The target is a DUF1934 family protein from an unclassified Streptococcus: MTSIPLKENLFREKMTAVRIVHAETGQLLGSANSMDFYPNTLSLFAIVDFFKIKPRTNYVLTVTVILPENGANLLYATRVNLEEEKINYRDEQGYGLANGSFDFQLSLNTKTDCLLLFSLIDEEGNELDTAYNYFKFI

The starting design is a minibinder of 66 residues: MKKKKKQPVEISLTDEKGKPKTLYFEYEEDDEDKKATIRATGTIEKITEKEYKKIRKALVKLFKSK

The site lies mostly on target strands. The binder's third strand pairs with the backbone of target Leu75, Ala77 and Arg79, and the following loop passes target Ala72 and Asn73. The binder's helix covers a largely hydrophobic patch of target Val60, Ala77 and Ile121 and reaches the target loop from Glu123 to Glu127.

All structures and binding effects described here are computed, not measured. Each candidate is made from the incumbent, the best design so far, and compared with it.

Q: Binder Ile38, in the third strand, pairs with the backbone of target Ala77 and rests against that residue. What does Ile38Leu do?

A: Predicted binding is stronger, and the candidate becomes the incumbent. Leu38 keeps the backbone hydrogen bond but loses the packing, and binder Lys46 moves off target Asn70. These contacts do not explain the gain.

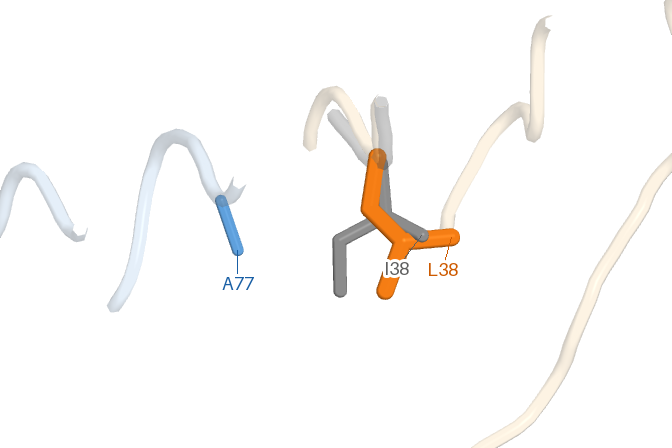
Ile38Leu beside target Ala77, with the old side chain in gray, the new one in orange and the target in blue. These views use one predicted model apiece and draw its polar contacts as dashes; the description keeps to bonds found in a majority of the models.

Q: Binder Phe63, on the helix, nestles against target Val60, Ala77, Thr78 and Arg79. How does Phe63His fare?

A: It underperforms badly in silico, so Phe63 stays. The complex cannot be modelled reliably. Histidine is smaller and more polar, and probably a poor cover for a patch that suits a large hydrophobic ring.

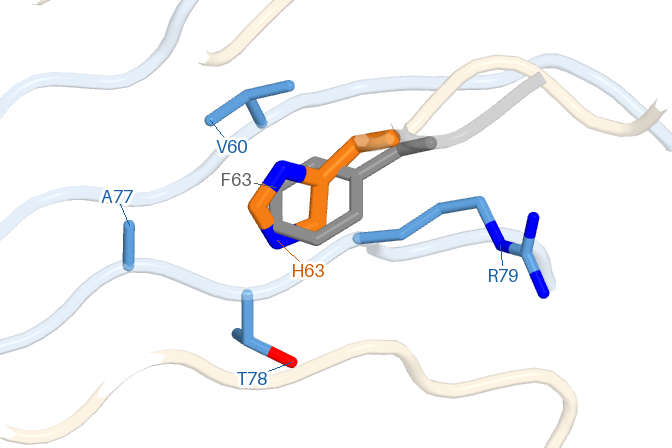
Phe63His with target Val60, Ala77, Thr78 and Arg79.

Q: Binder Ala40 pairs with and packs against target Leu75, while binder Leu59, on the helix, touches target Val60 and Ala77. What follows from Ala40Gly/Leu59Ile?

A: Predicted binding is weaker, and the incumbent stands. Gly40 keeps the backbone bond but has no side chain to pack, and Ile59 trades target Val60 for Leu74. Contacts also shift nearby, with binder Ile47 losing its backbone bond to target Ala72. Either a more flexible strand or a beta-branched residue in the helix could be responsible.

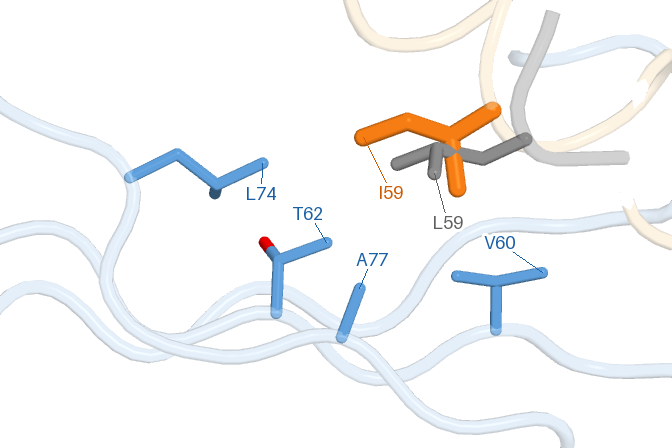
Leu59Ile with target Val60, Thr62, Leu74 and Ala77.

Q: In the third strand, binder Lys34 has a backbone hydrogen bond to target Arg79 and a salt bridge with target Glu83. What is the effect of Lys34Arg?

A: Predicted binding is essentially unchanged, and Lys34 is retained. Arg34 replaces those interactions with a hydrogen bond to target Asn81 and packing against target Glu83, but it also approaches the positive charge of the target's own Arg56. Gains and costs may cancel.

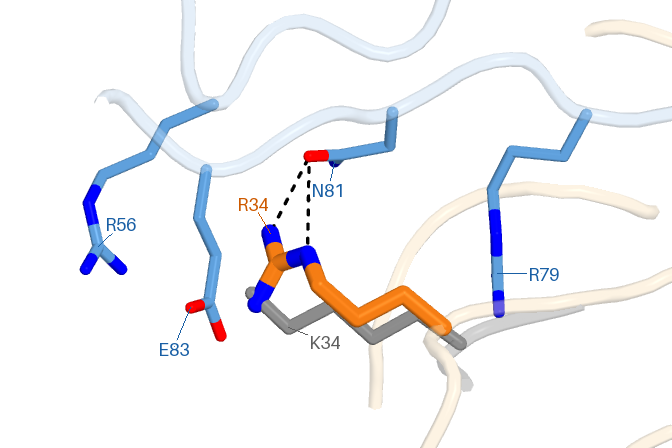
Lys34Arg with target Arg56, Arg79, Asn81 and Glu83.

Q: Binder Ile47, in the loop, pairs with and leans on target Ala72. Binder Arg56, on the helix, lies against target Ile121 and hydrogen-bonds to the backbone of target Gly125. How does Ile47Thr/Arg56Lys compare?

A: Its predicted binding is much weaker, and neither mutation is kept. Thr47 still bonds to the backbone of target Ala72 but no longer packs there. Lys56 stays on target Ile121 and engages target Ser119 and Glu127 in place of Gly125. Keeping the positive charge is not enough in this pair, though either mutation could account for the loss.

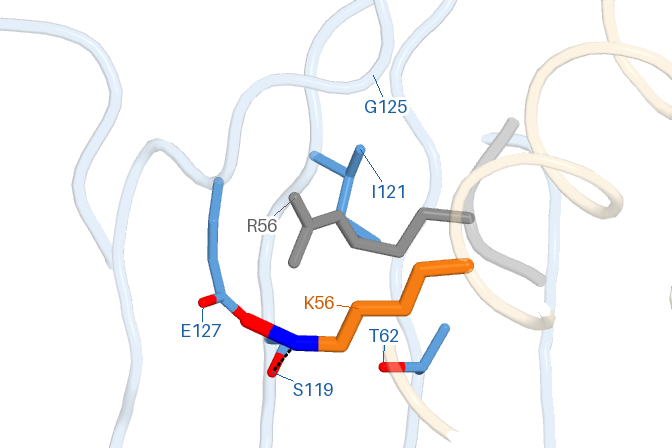
Arg56Lys with target Thr62, Ser119, Ile121, Gly125 and Glu127.

Q: Binder Val60 touches target Glu123, a helical turn beyond the place where binder Arg56 meets target Ile121 and Gly125. What happens with Arg56His/Val60Ile?

A: The candidate underperforms by a wide margin in silico and is set aside. Ile60 spreads onto target Val60 and Gly125, and His56 still touches target Ile121. However, the hydrogen bond to Gly125 is gone, as are those from binder Tyr52 to target Thr62 and Ser119. The extra packing apparently cannot make up for these polar contacts.

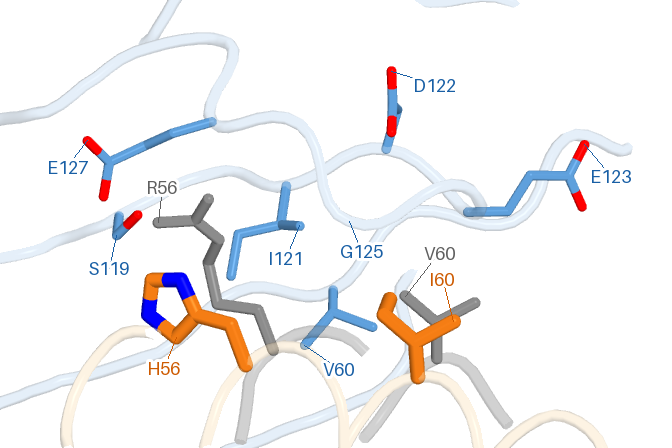
Arg56His/Val60Ile with target Val60, Ile121, Glu123 and Gly125.

Q: In the binder's loop, Ile44 rests on target Asn73, while Lys46 only brushes target Asn70, Ala72 and Asn73. Where does Ile44Val/Lys46Glu land?

A: About level with the incumbent in silico, so it is not adopted. Val44 preserves the contact with target Asn73, and Glu46 meets target Gly71 while its backbone bonds to Asn73. Tolerance of a charge reversal suggests that little depends on the lysine's charge.

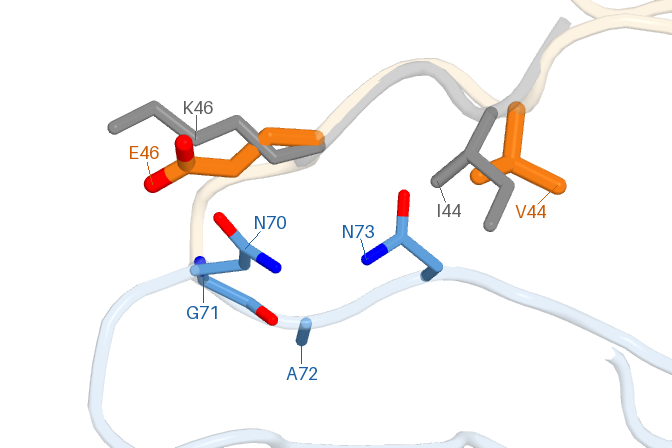
Ile44Val/Lys46Glu with target Asn70, Gly71, Ala72 and Asn73.

Q: Binder Arg56 stretches across target Ile121 to the backbone of Gly125. What does Arg56Gln do on its own?

A: It weakens predicted binding, so arginine remains. Gln56 keeps the Ile121 contact and hydrogen-bonds to target Ser119 and Glu127, but not to Gly125. Binder Tyr52 loses its bonds to target Thr62 and Ser119, while binder Lys53 gains a salt bridge with target Glu127. This isolated change suggests that arginine's reach matters more than the substitute polar contacts.

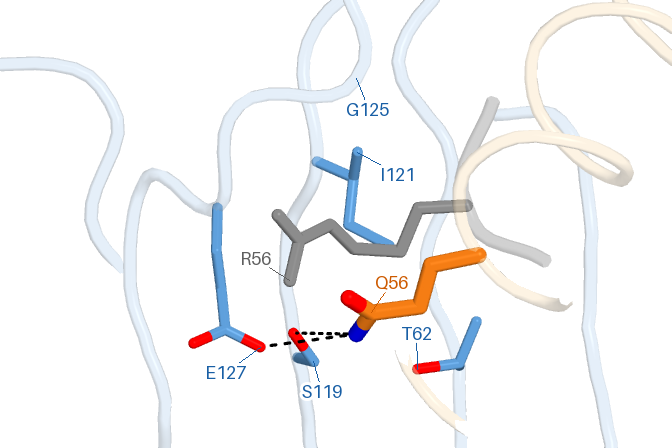
Arg56Gln with target Thr62, Ser119, Ile121, Gly125 and Glu127.

Q: With binder Arg56 on target Ile121 and Gly125, and binder Val60 on target Glu123, what comes of Arg56Met/Val60Ala?

A: This pair underperforms in silico and is dropped. Met56 lies against target Thr62 and Ile121, and Ala60 still touches target Glu123. Methionine can mimic arginine's nonpolar stem but cannot donate a side-chain hydrogen bond to Gly125. That is a plausible cost, although the smaller residue at binder position 60 may contribute.

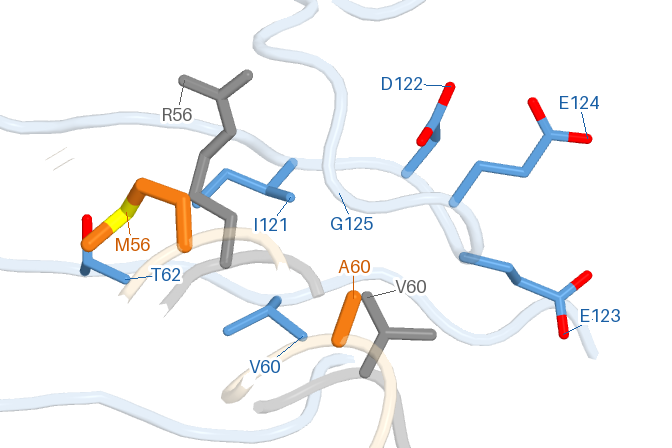
Arg56Met/Val60Ala with target Thr62, Ile121, Glu123 and Gly125.

Q: Binder Ala36 and Ala40 pair with and pack against target Arg79 and Leu75, respectively. How does the design respond to Ala36Gly/Ala40Pro?

A: Predicted binding hardly moves, and both alanines stay. Gly36 keeps its backbone bonds but loses the packing on Arg79. Pro40, which has no amide hydrogen, keeps the packing on Leu75 but loses the backbone bond. Both residues usually disfavor strands, and the contacts leave this tolerance unexplained.

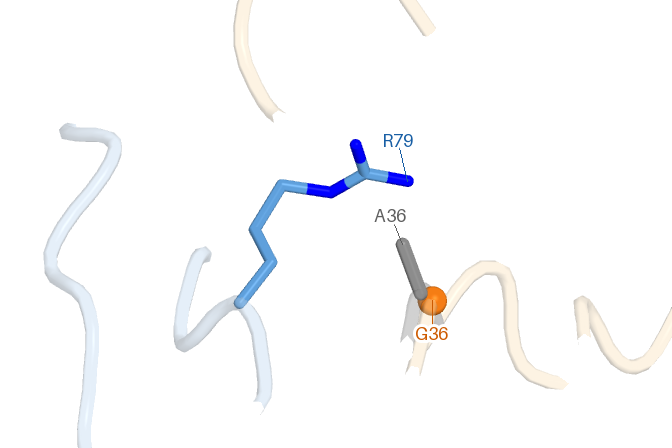
Ala36Gly beside target Arg79.

Q: What if Arg56Tyr puts an aromatic ring at the binder position that contacts target Ile121 and Gly125?

A: Predicted binding is far weaker, leaving the incumbent in place. Tyr56 lies against target Ile121 and Glu127 and hydrogen-bonds to target Ser119 and Glu127. As with glutamine, the Gly125 bond disappears and binder Tyr52 lets go of target Thr62 and Ser119. The rigid ring may disturb its neighbor while missing arginine's backbone partner.

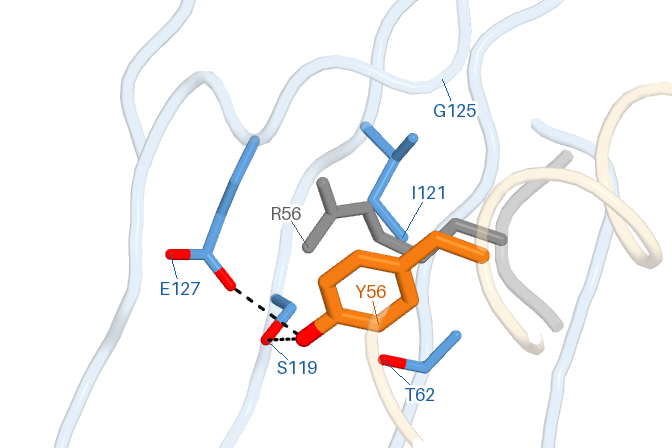
Arg56Tyr with target Thr62, Ser119, Ile121, Gly125 and Glu127.

Q: Back in the binder's loop, Ile44 sits against target Asn73, and Glu45 grazes target Ala72 and Asn73. What does Ile44Asn/Glu45Thr bring?

A: The candidate outperforms the incumbent in silico, so both mutations join Leu38. Neither new residue makes more than glancing contact, Asn44 with target Asn73 and Leu74, and Thr45 with target Ala72 and Asn73. The interface offers no clear explanation, though the pair might suit the loop's shape better.

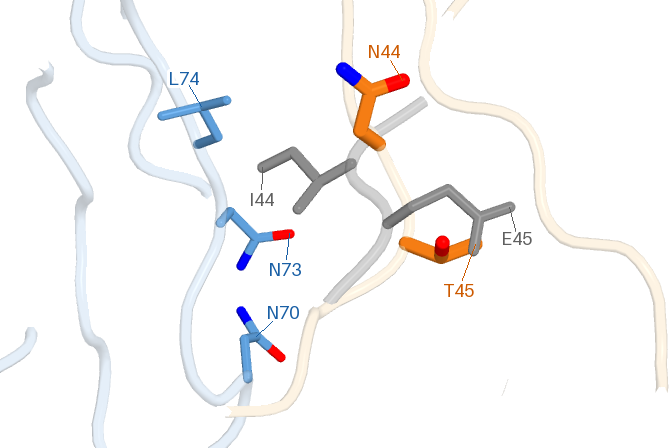
Ile44Asn/Glu45Thr with target Asn70, Asn73 and Leu74.

Q: Binder Arg39, in the third strand, lies on target Tyr76 and holds target Asp103 through a salt bridge and a bond to its backbone. Binder Lys64, on the helix, skims target Asn58. How does Arg39Leu/Lys64Arg perform?

A: Weaker predicted binding rules it out. Leu39 packs against target Tyr76 and Phe104 but cannot reproduce the polar links to Asp103, while Arg64 remains peripheral. Losing those links is the likelier cause, although the mutations are not tested separately.

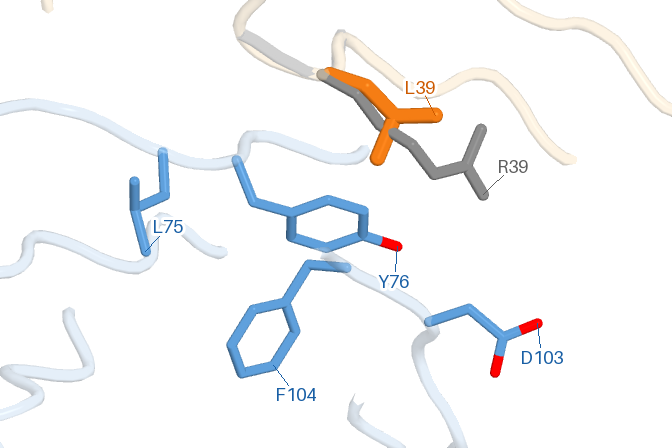
Arg39Leu with target Leu75, Tyr76, Asp103 and Phe104.

Q: Binder Ala36 makes backbone bonds to target Thr78 and Arg79 and touches the latter, while binder Lys46 now rests on target Asn70 and Gly71. What is the result of Ala36Gln/Lys46Ile?

A: Predicted binding is stronger, making this the new incumbent. Gln36 keeps alanine's contacts and adds a side-chain hydrogen bond to target Arg79, although binder Lys34 loses its bond there. Ile46 takes over the pairing with target Ala72 from binder Ile47, and binder Asn44 pairs with target Leu74. The added polar contact, the longer run of backbone pairing, or both could explain the gain.

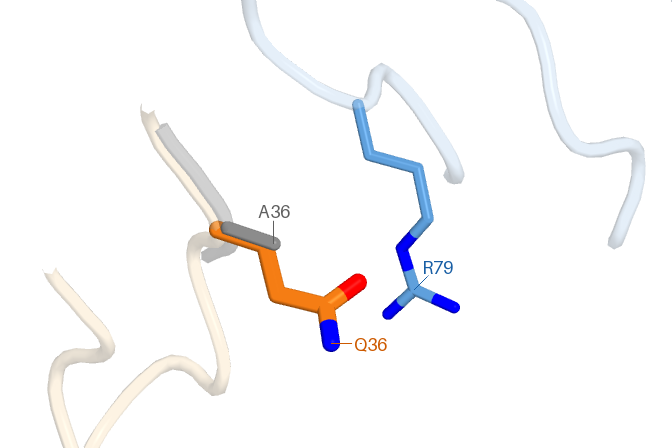
Ala36Gln beside target Arg79.

Q: Binder Thr43, in the loop, has only marginal contact with target Asn73. What does Thr43Glu change?

A: Very little in predicted binding, and Thr43 is kept. Glu43 is just as loosely associated with Asn73, so the added charge probably has little to interact with.

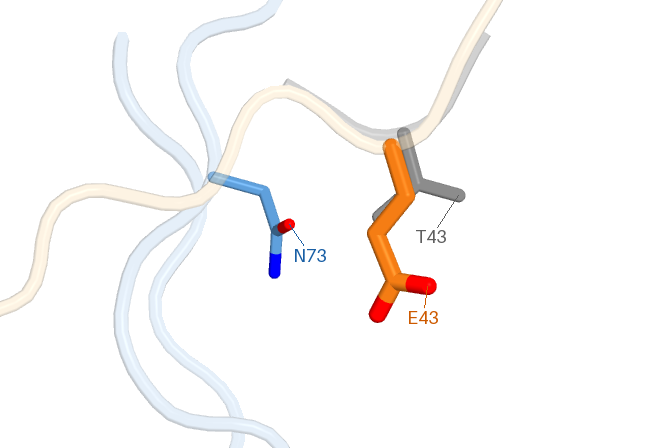
Thr43Glu beside target Asn73.

Q: Binder Glu16 sits in a loop with no lasting target contact, whereas binder Val60 leans on target Glu123. How does Glu16Ser/Val60Ala turn out?

A: It underperforms in silico, and the incumbent holds. Ser16 likewise finds no steady partner, and Ala60 still touches Glu123. Both candidates containing Val60Ala have weaker predicted binding, which hints that valine's bulk is useful, but neither isolates that mutation.

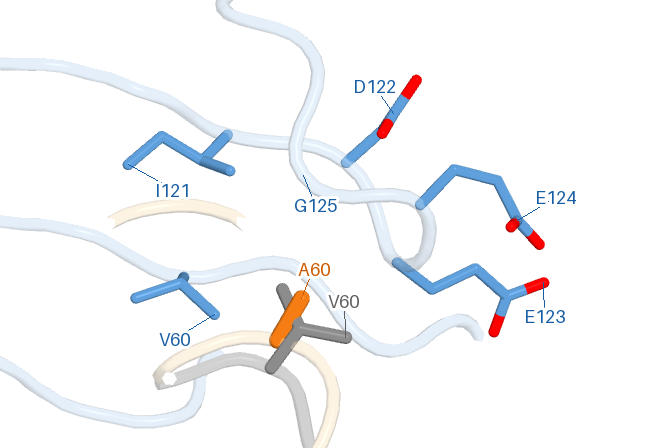
Binder Val60Ala with target Val60, Ile121, Glu123 and Gly125.

Q: Binder Arg56 now lies along target Ile121, Gly125 and Glu127, still bonded to the Gly125 backbone. Binder Phe63 covers target Val60, Ala77, Thr78 and Arg79. What does Arg56Glu/Phe63Met do?

A: Predicted binding is drastically weaker, and the candidate is discarded. No dependable model of the complex emerges. Glutamate would put negative charge near target Glu127, and methionine would remove the flat aromatic surface. Earlier single mutations show that both positions are sensitive, so either could be responsible.

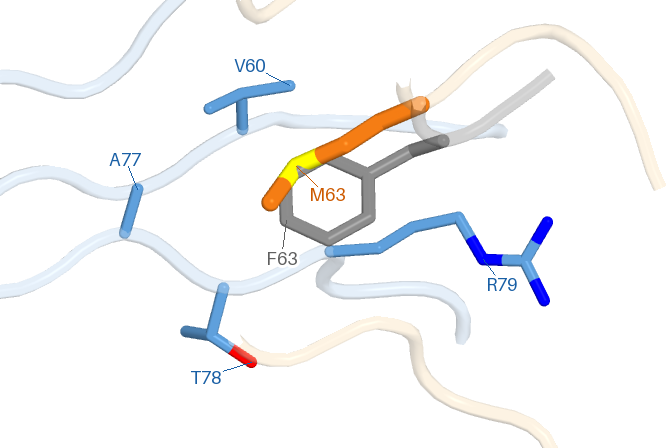
Phe63Met with target Val60, Ala77, Thr78 and Arg79.

The best design overall carries Ala36Gln/Ile38Leu/Ile44Asn/Glu45Thr/Lys46Ile. It far outperforms the starting design in silico, and its interface is modelled with confidence.

Its sequence is: MKKKKKQPVEISLTDEKGKPKTLYFEYEEDDEDKKQTLRATGTNTIITEKEYKKIRKALVKLFKSK

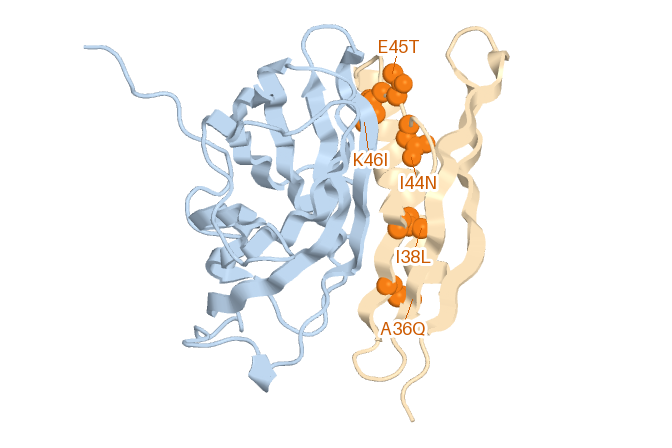
The final complex, with the target in pale blue, the binder in pale orange and the side chains that differ from the start as orange spheres.

Against this target, the predictions favor a binder that pairs with the target backbone from Ala72 to Arg79, here through binder residues 36, 38, 40, 44 and 46. Along the binder's strand, they favor glutamine at 36 to hydrogen-bond with target Arg79, leucine at 38 over target Ala77, and arginine at 39 to reach target Tyr76 and Asp103. The preferred binder loop has Asn44, Thr45 and Ile46. Of these choices, only Leu38 is tested alone. Binder positions 34 and 43 tolerate the mutations tried, without gain.

On the binder's helix, the predictions favor the original side chains. Phe63 supplies a large hydrophobic ring over target Val60 and Ala77. Arg56 supplies a long stem across target Ile121 and a donor for the Gly125 backbone, with binder Tyr52 hydrogen-bonding to target Ser119 beside it. Binder Leu59 and Val60 also seem worth keeping, on less direct evidence. The main things to avoid are a smaller, polar ring at binder position 63 and any of the tested replacements at 56, even those that form new hydrogen bonds in the model.